# A minibinder against an arginine-rich face of a restriction endonuclease

A tryptophan in a surface loop, with several arginines for neighbours, marked the site on this target, a restriction endonuclease from Pseudomonadota. The starting design, an 85-residue minibinder, met the site with its fourth helix.

Target sequence: MPNRTQKHRQAAFHRQHYRCCYCLLPMWEKSPLELGSLELPQAVVRQLQCTAEHLVARKDGGKDIRANIAAACLRCNSGRHKRTRQLSPEQFKKHVQRRINQGRWHNFDATKLAGITSEAH

Starting binder: MSMSEKKAEKLAKKLVKLNSKPEPDQEKVKEIRKQLAKLSEEGKKHAIKVLEKELKKVKKEIKKGAEDLEDLEDDIIFAIDVLSP

Predicted structure:
Amino acid sequence: MPNRTQKHRQAAFHRQHYRCCYCLLPMWEKSPLELGSLELPQAVVRQLQCTAEHLVARKDGGKDIRANIAAACLRCNSGRHKRTRQLSPEQFKKHVQRRINQGRWHNFDATKLAGITSEAH
Amino acid sequence: MSMSEKKAEKLAKKLVKLNSKPEPDQEKVKEIRKQLAKLSEEGKKHAIKVLEKELKKVKKEIKKGAEDLEDLEDDIIFAIDVLSP
């Protein structure tokens, strides 16, 4: 039985159409095969794993409730919560998008993933 | 540009250059500040204008440097995460 945090993460994952709330790339939750047949390095695939993203960090009083839990890939979750300067979700999304436009966020050309899923819409 | 404005500009730029060094020559800085204080009101207004322009440049450099360091921070976090079990 999934705990409350995992239940909220799963709901957010569906609500976000399987995309990270920050980088907007597709994620996987149970198997990397969910990303399709793309040949990505294993380290990159690991970083696209769906995680529970606390919008207000636990250390700042954030609760494990639906309103406070989004779905974010491992890279974005780790990047936001390990950085020195705290950013709001909106500020961090802007930061991530800037780095993606430079090609410097996921250490690979994310446009292949973004272009495929954007065209699917 | 008047002679007074040329002197003010030279002094203001020299003040900035001296203070930009890791270990500024404090006696030279003190002398430049003394000369700035002796400028006419027209000269002082021009010196302020020059210093405001230099300040704007420094603020842009601080912003760029902070952005570069934060980008490096991102990259180090990522490298550690990739190498971690």

All structures and binding outcomes were computed, and none was measured. Each step edited the best design so far, called the parent.

## The face of helix 4

Step 1 put threonine in place of binder Phe78. All told, the variant was predicted to bind more weakly, and it was dropped. The ring had rested against target Gln47, Arg75, His106 and Asn107, whereas the variant could not be placed reliably on the target. A small polar side chain probably could not cover that patch.

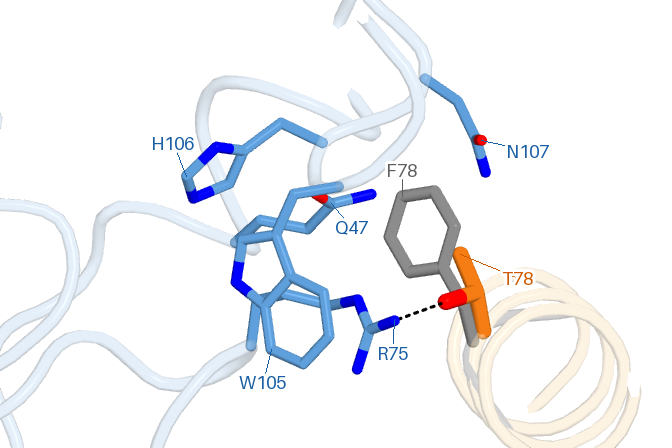
Threonine (orange) in place of binder Phe78 (gray), with target Gln47, Arg75, Trp105, His106 and Asn107 in blue. Only one of the repeated predictions is pictured each time, with dashes for its possible hydrogen bonds; a bond that most other predictions lack is treated as absent in the text.

Step 2 put lysine in place of binder Asp81. Modelled binding showed a loss relative to the parent, which was retained. Aspartate had formed a hydrogen bond with target Ser78 and a salt bridge with Lys82. No trustworthy complex emerged with lysine, plausibly because two positive charges now faced each other.

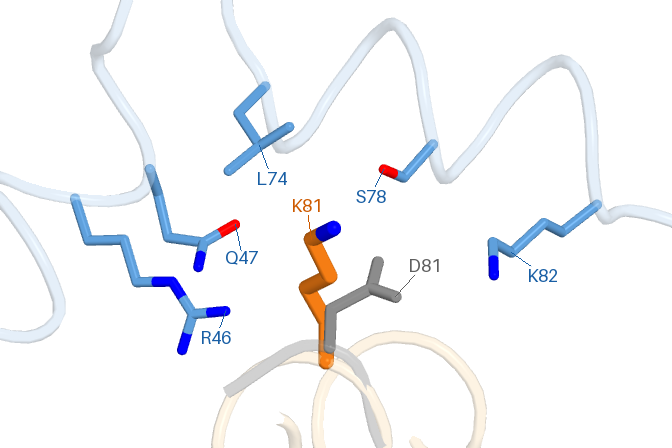
Lysine in place of binder Asp81, near target Arg46, Ser78 and Lys82.

Step 3 combined histidine in place of binder Glu73, asparagine in place of Ile77 and tryptophan in place of Phe78. The upshot was worse predicted binding, and the set was discarded. Glu73 had touched target Arg83 and Thr84, Ile77 had leaned on Lys82, and Phe78 had covered the patch around His106. The variant's placement was uncertain, and no single edit could be blamed.

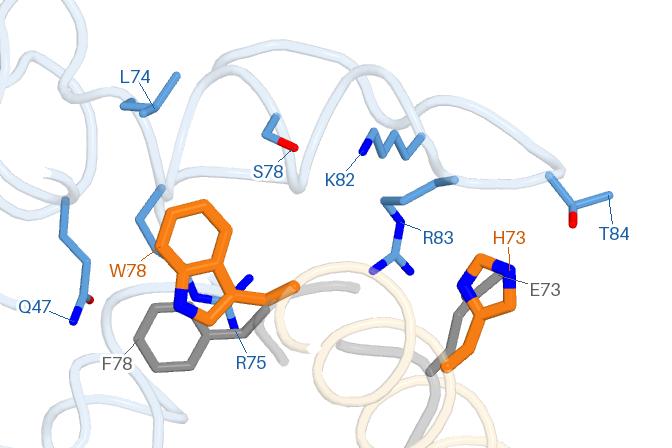
Tryptophan in place of binder Phe78 and histidine in place of Glu73, with target Gln47, Arg75, Arg83 and Thr84.

Step 4 put lysine in place of binder Glu73. With this edit, affinity was expected to rise sharply, and the variant became the parent. Glutamate had packed against target Arg83 and Thr84, hydrogen-bonding to the latter's side chain and backbone. Lysine bonded to Thr84 and the backbone of target Lys82.

Elsewhere, binder Pro24, Arg33 and Ile62 gained contact with target Arg104, Asn107 and Thr84, respectively. Binder Glu70 lost its salt bridges to target Arg83 and Arg85, and binder Asp74 its backbone hydrogen bond to Arg75. The gain may have reflected a broader fit more than the new charge itself.

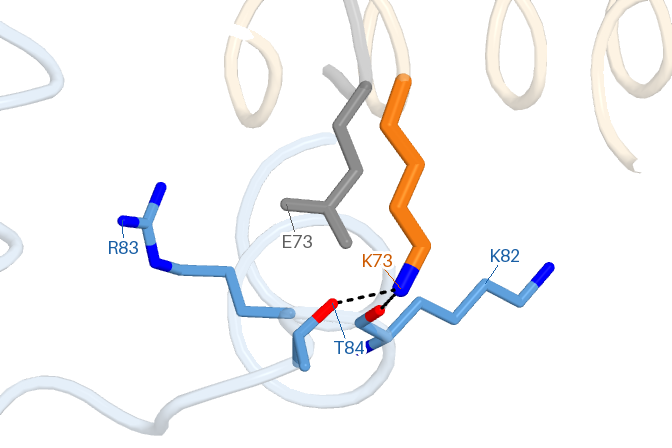
Lysine in place of binder Glu73, beside target Lys82, Arg83 and Thr84.

## Helix 2 and the binder's ends

Step 5 put arginine in place of Lys30, on binder helix 2. The computed call was that binding went up, and the edit was carried forward. Neither side chain held a steady contact with the target, so the contacts did not explain the result.

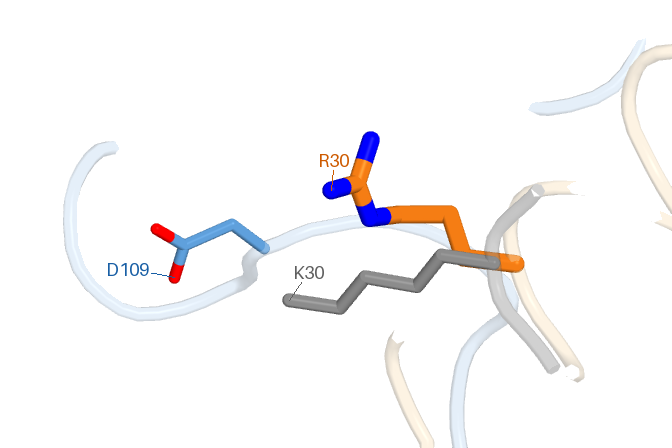
Arginine in place of binder Lys30, shown with target Asp109.

Step 6 put leucine in place of binder Lys7, tyrosine in place of Ala37 and threonine in place of Ser84. Altogether, the variant was predicted to bind more strongly, and all three were kept. Position 7, on helix 1, had no lasting target contact either way, and position 84, in the binder's tail, kept its backbone hydrogen bond to target Arg46.

Unlike alanine, Tyr37 reached from helix 2 to target Val44 and Asn107, hydrogen-bonding to the latter. Binder Asp81 also gained a hydrogen bond to target Ser78, and binder Val82 met Gln47. The added ring was a plausible contributor, but was never tested alone.

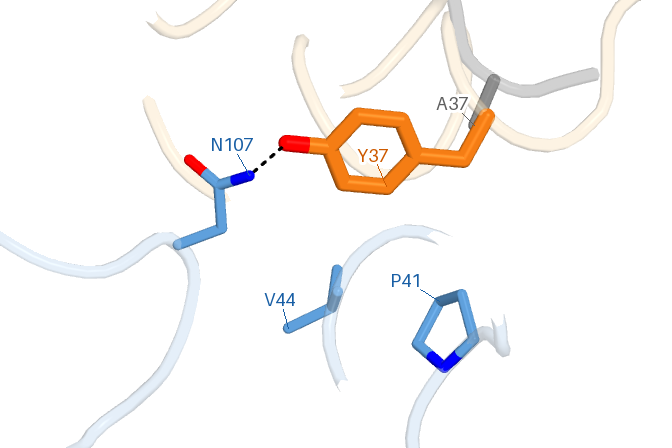
Tyrosine in place of binder Ala37, with target Pro41, Val44 and Asn107.

## Around the target's Arg83 to Arg85 loop

Step 7 put glutamate in place of binder Lys73, restoring the starting residue. This came out as better predicted binding and gave the next parent. The bond to the backbone of target Lys82 gave way to the original contacts with Arg83 and Thr84. Binder Lys59, on helix 3, now made the hydrogen bonds that Lys73 had made. Binder Tyr37 added target Pro41, while binder Glu70 let go of Thr84.

Opposite swaps at position 73 had thus each helped, which suggested that the preferred charge depended on the rest of the binder and how it sat.

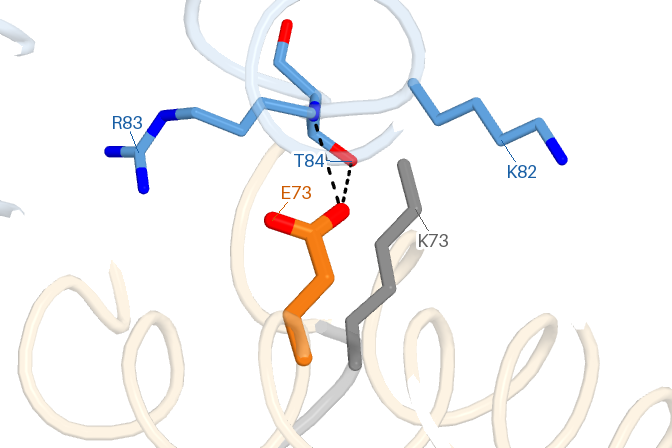
Glutamate in place of binder Lys73, beside target Lys82, Arg83 and Thr84.

Step 8 put leucine in place of Glu70, on binder helix 4. In short, modelled binding was about the same, and the parent stood. Salt bridges to target Arg83 and Arg85, present again in this parent, were exchanged for packing against Arg85. Binder Ile62 and Glu67 also engaged that arginine, perhaps making up the difference.

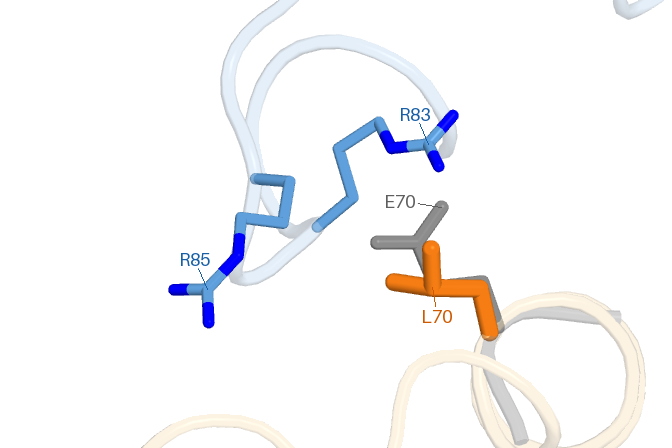
Leucine in place of binder Glu70, with target Arg83 and Arg85.

Step 9 put glutamate in place of Lys63, on binder helix 3. Affinity was expected to stay put, and the edit was not kept. Lysine had lain against target Thr84, which glutamate only grazed. That contact with an uncharged residue apparently counted for little.

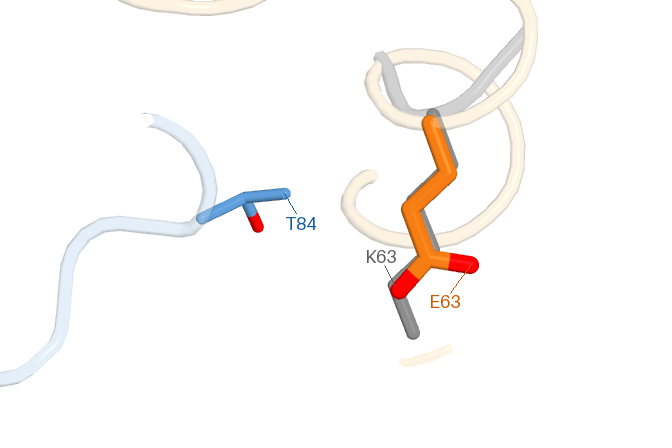
Glutamate in place of binder Lys63, near target Thr84.

## The rim and the central arginines

Step 10 put phenylalanine in place of binder Tyr37. Predicted binding was flat, so tyrosine stayed. Without its hydroxyl, the ring moved from target Pro41 and Val44 to Gln42 and Ala43, and binder Gln26 lost touch with target Arg104. Either aromatic side chain seemed able to find packing on this rim.

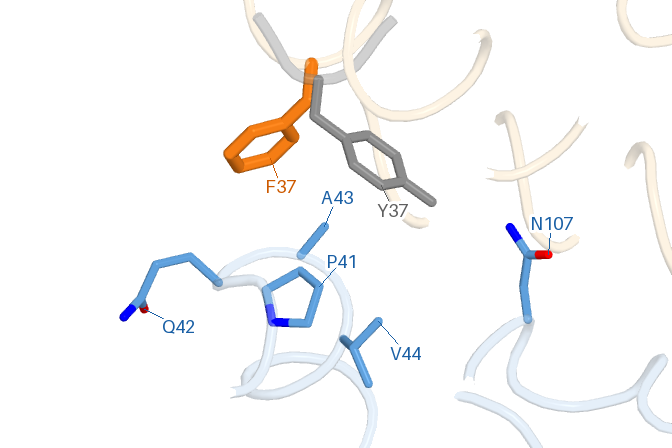
Phenylalanine in place of binder Tyr37, with target Pro41, Gln42, Ala43 and Val44.

Step 11 combined isoleucine in place of binder Arg33, tyrosine in place of Asp71 and arginine in place of Glu73. Overall, the variant was predicted to bind far more weakly, and it was dropped. Arg33 had touched target Asn107, Asp71 had formed salt bridges with Arg98 and Arg99, and Glu73 had held Arg83 and Thr84. No dependable arrangement was found for the variant. Removing two acids opposite so many arginines was a likely cause, though the edits were not separated.

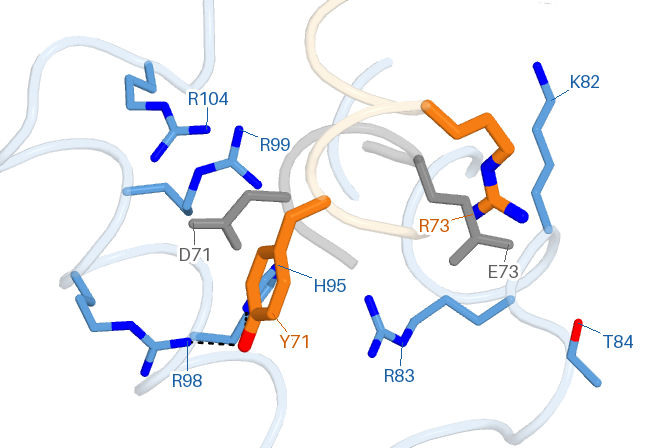
Tyrosine in place of binder Asp71 and arginine in place of Glu73, with target Arg83, Thr84, Arg98 and Arg99.

Step 12 put aspartate in place of binder Glu67, tyrosine in place of Asp74 and methionine in place of Thr84. Computed binding was on a par with the parent, which was retained. Tyr74 gave up aspartate's salt bridges to target Arg83 and Arg99, but hydrogen-bonded to Arg83 and His95 and packed against all three, along with Phe92 and Trp105.

Asp67, earlier on helix 4, formed a salt bridge to target Arg85 as binder Glu70 lost its own, and binder position 84 lost its bond to target Arg46. Aromatic packing may have substituted for charge pairing, or the edits may have offset one another.

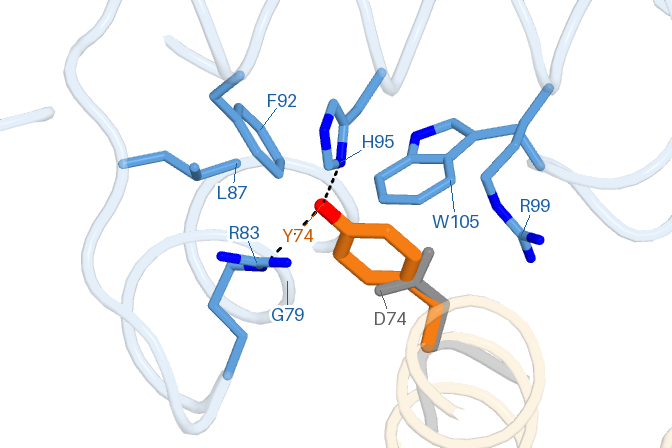
Tyrosine in place of binder Asp74, among target Arg83, Phe92, His95, Arg99 and Trp105.

## Helices 3 and 4 opposite target Lys82 and Thr84

Step 13 put glutamate in place of binder Ile77. The prediction came to much the same binding, and isoleucine stayed. Both side chains lay against target Lys82, and the acid formed no salt bridge with it. A neighbouring opposite charge was apparently not enough for a gain.

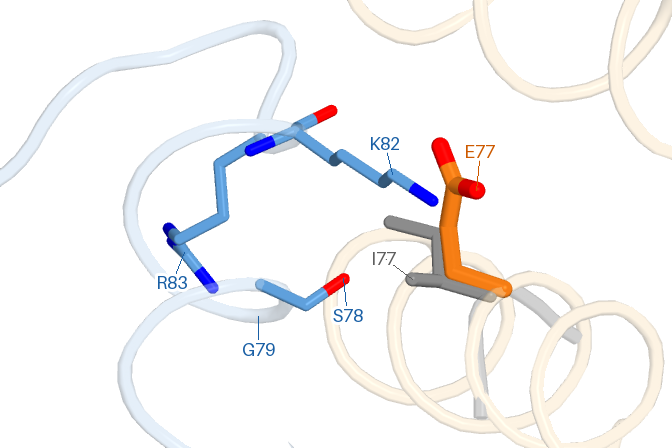
Glutamate in place of binder Ile77, with target Ser78, Gly79, Lys82 and Arg83.

Step 14 put threonine in place of binder Glu73. With this edit, affinity was expected to fall, and the parent was kept. Threonine held none of glutamate's contacts with target Arg83 and Thr84. Binder Lys59 also lost its hydrogen bond to target Thr84, and binder Gln26 its contact with Arg104. Threonine was probably too short to span a gap that both glutamate and lysine had crossed.

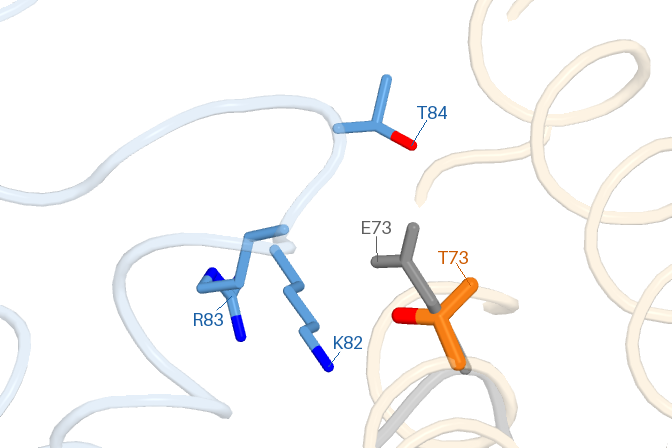
Threonine in place of binder Glu73, shown with target Lys82, Arg83 and Thr84.

Step 15 combined threonine in place of binder Ile62, tyrosine in place of Asp81 and threonine in place of Val82. The computed call was that binding went down, and none was kept. Position 62 still touched target Thr84. Tyr81 traded polar bonds with target Arg46, Ser78 and Lys82 for packing against Gln47 and Leu74. Thr82 left valine's partners, target Ala43 and Gln47, and only brushed Asn107. Binder Arg33 and Tyr37 also lost their packing. The result fitted a preference for aspartate at 81, as in step 2, without isolating it.

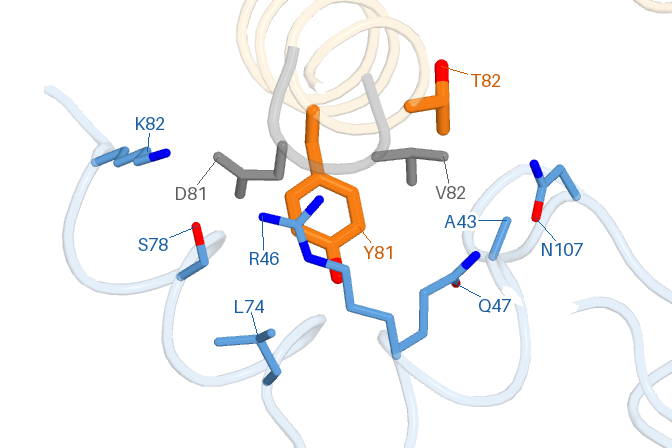
Tyrosine in place of binder Asp81 and threonine in place of Val82, with target Ala43, Gln47, Leu74, Ser78 and Lys82.

Step 16 put serine in place of binder Ile62. All told, the variant was predicted to bind about as well as the parent, which stood. Serine still rested against target Thr84, suggesting that this contact did not need a bulky hydrophobic residue.

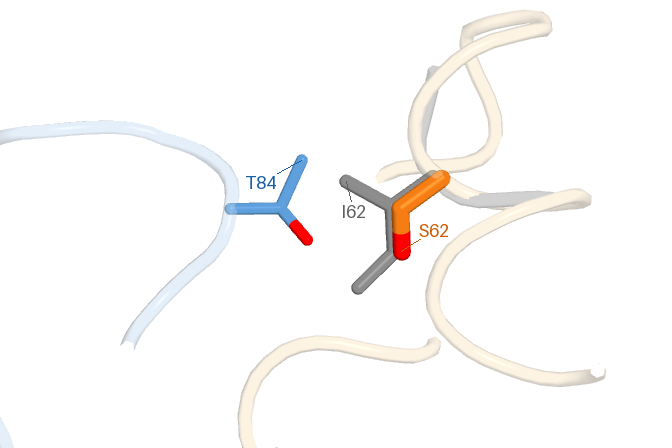
Serine in place of binder Ile62, beside target Thr84.

## The whole interface

The best design was the one from step 7. It differed from the start by Leu7, Arg30, Tyr37 and Thr84, and was predicted to bind far better, with a confidently modelled interface.

Final binder: MSMSEKLAEKLAKKLVKLNSKPEPDQEKVREIRKQLYKLSEEGKKHAIKVLEKELKKVKKEIKKGAEDLEDLEDDIIFAIDVLTP

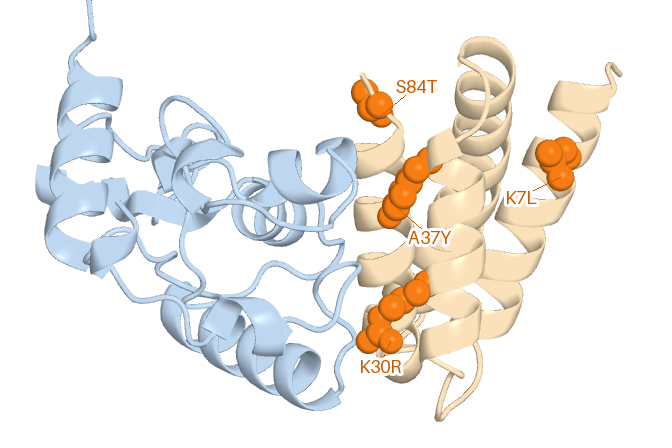
The final complex, with the target in pale blue, the binder in pale orange and the side chains that differ from the start as orange spheres.

The predictions favored an acidic helix laid against the target's basic face. Binder Asp71, Asp74 and Asp75 surrounded target Arg99, although none was edited alone. Single edits supported phenylalanine at 78, against target Arg75 and His106, and aspartate at 81, beside Ser78 and Lys82. Position 73 appeared to need a long polar side chain reaching target Thr84, with glutamate preferred in the final setting. At the rim, tyrosine and phenylalanine served about equally at 37, and Arg30 helped for no evident reason.

Binder positions 62, 63, 70 and 77 each tolerated a substitution, and 74 accepted tyrosine alongside other edits. The predictions argued against threonine at 73 or 78, a positive charge at 81, and combined edits that replaced Asp71 with Glu73, Ile77 with Phe78, or Asp81 with Val82 at the same time.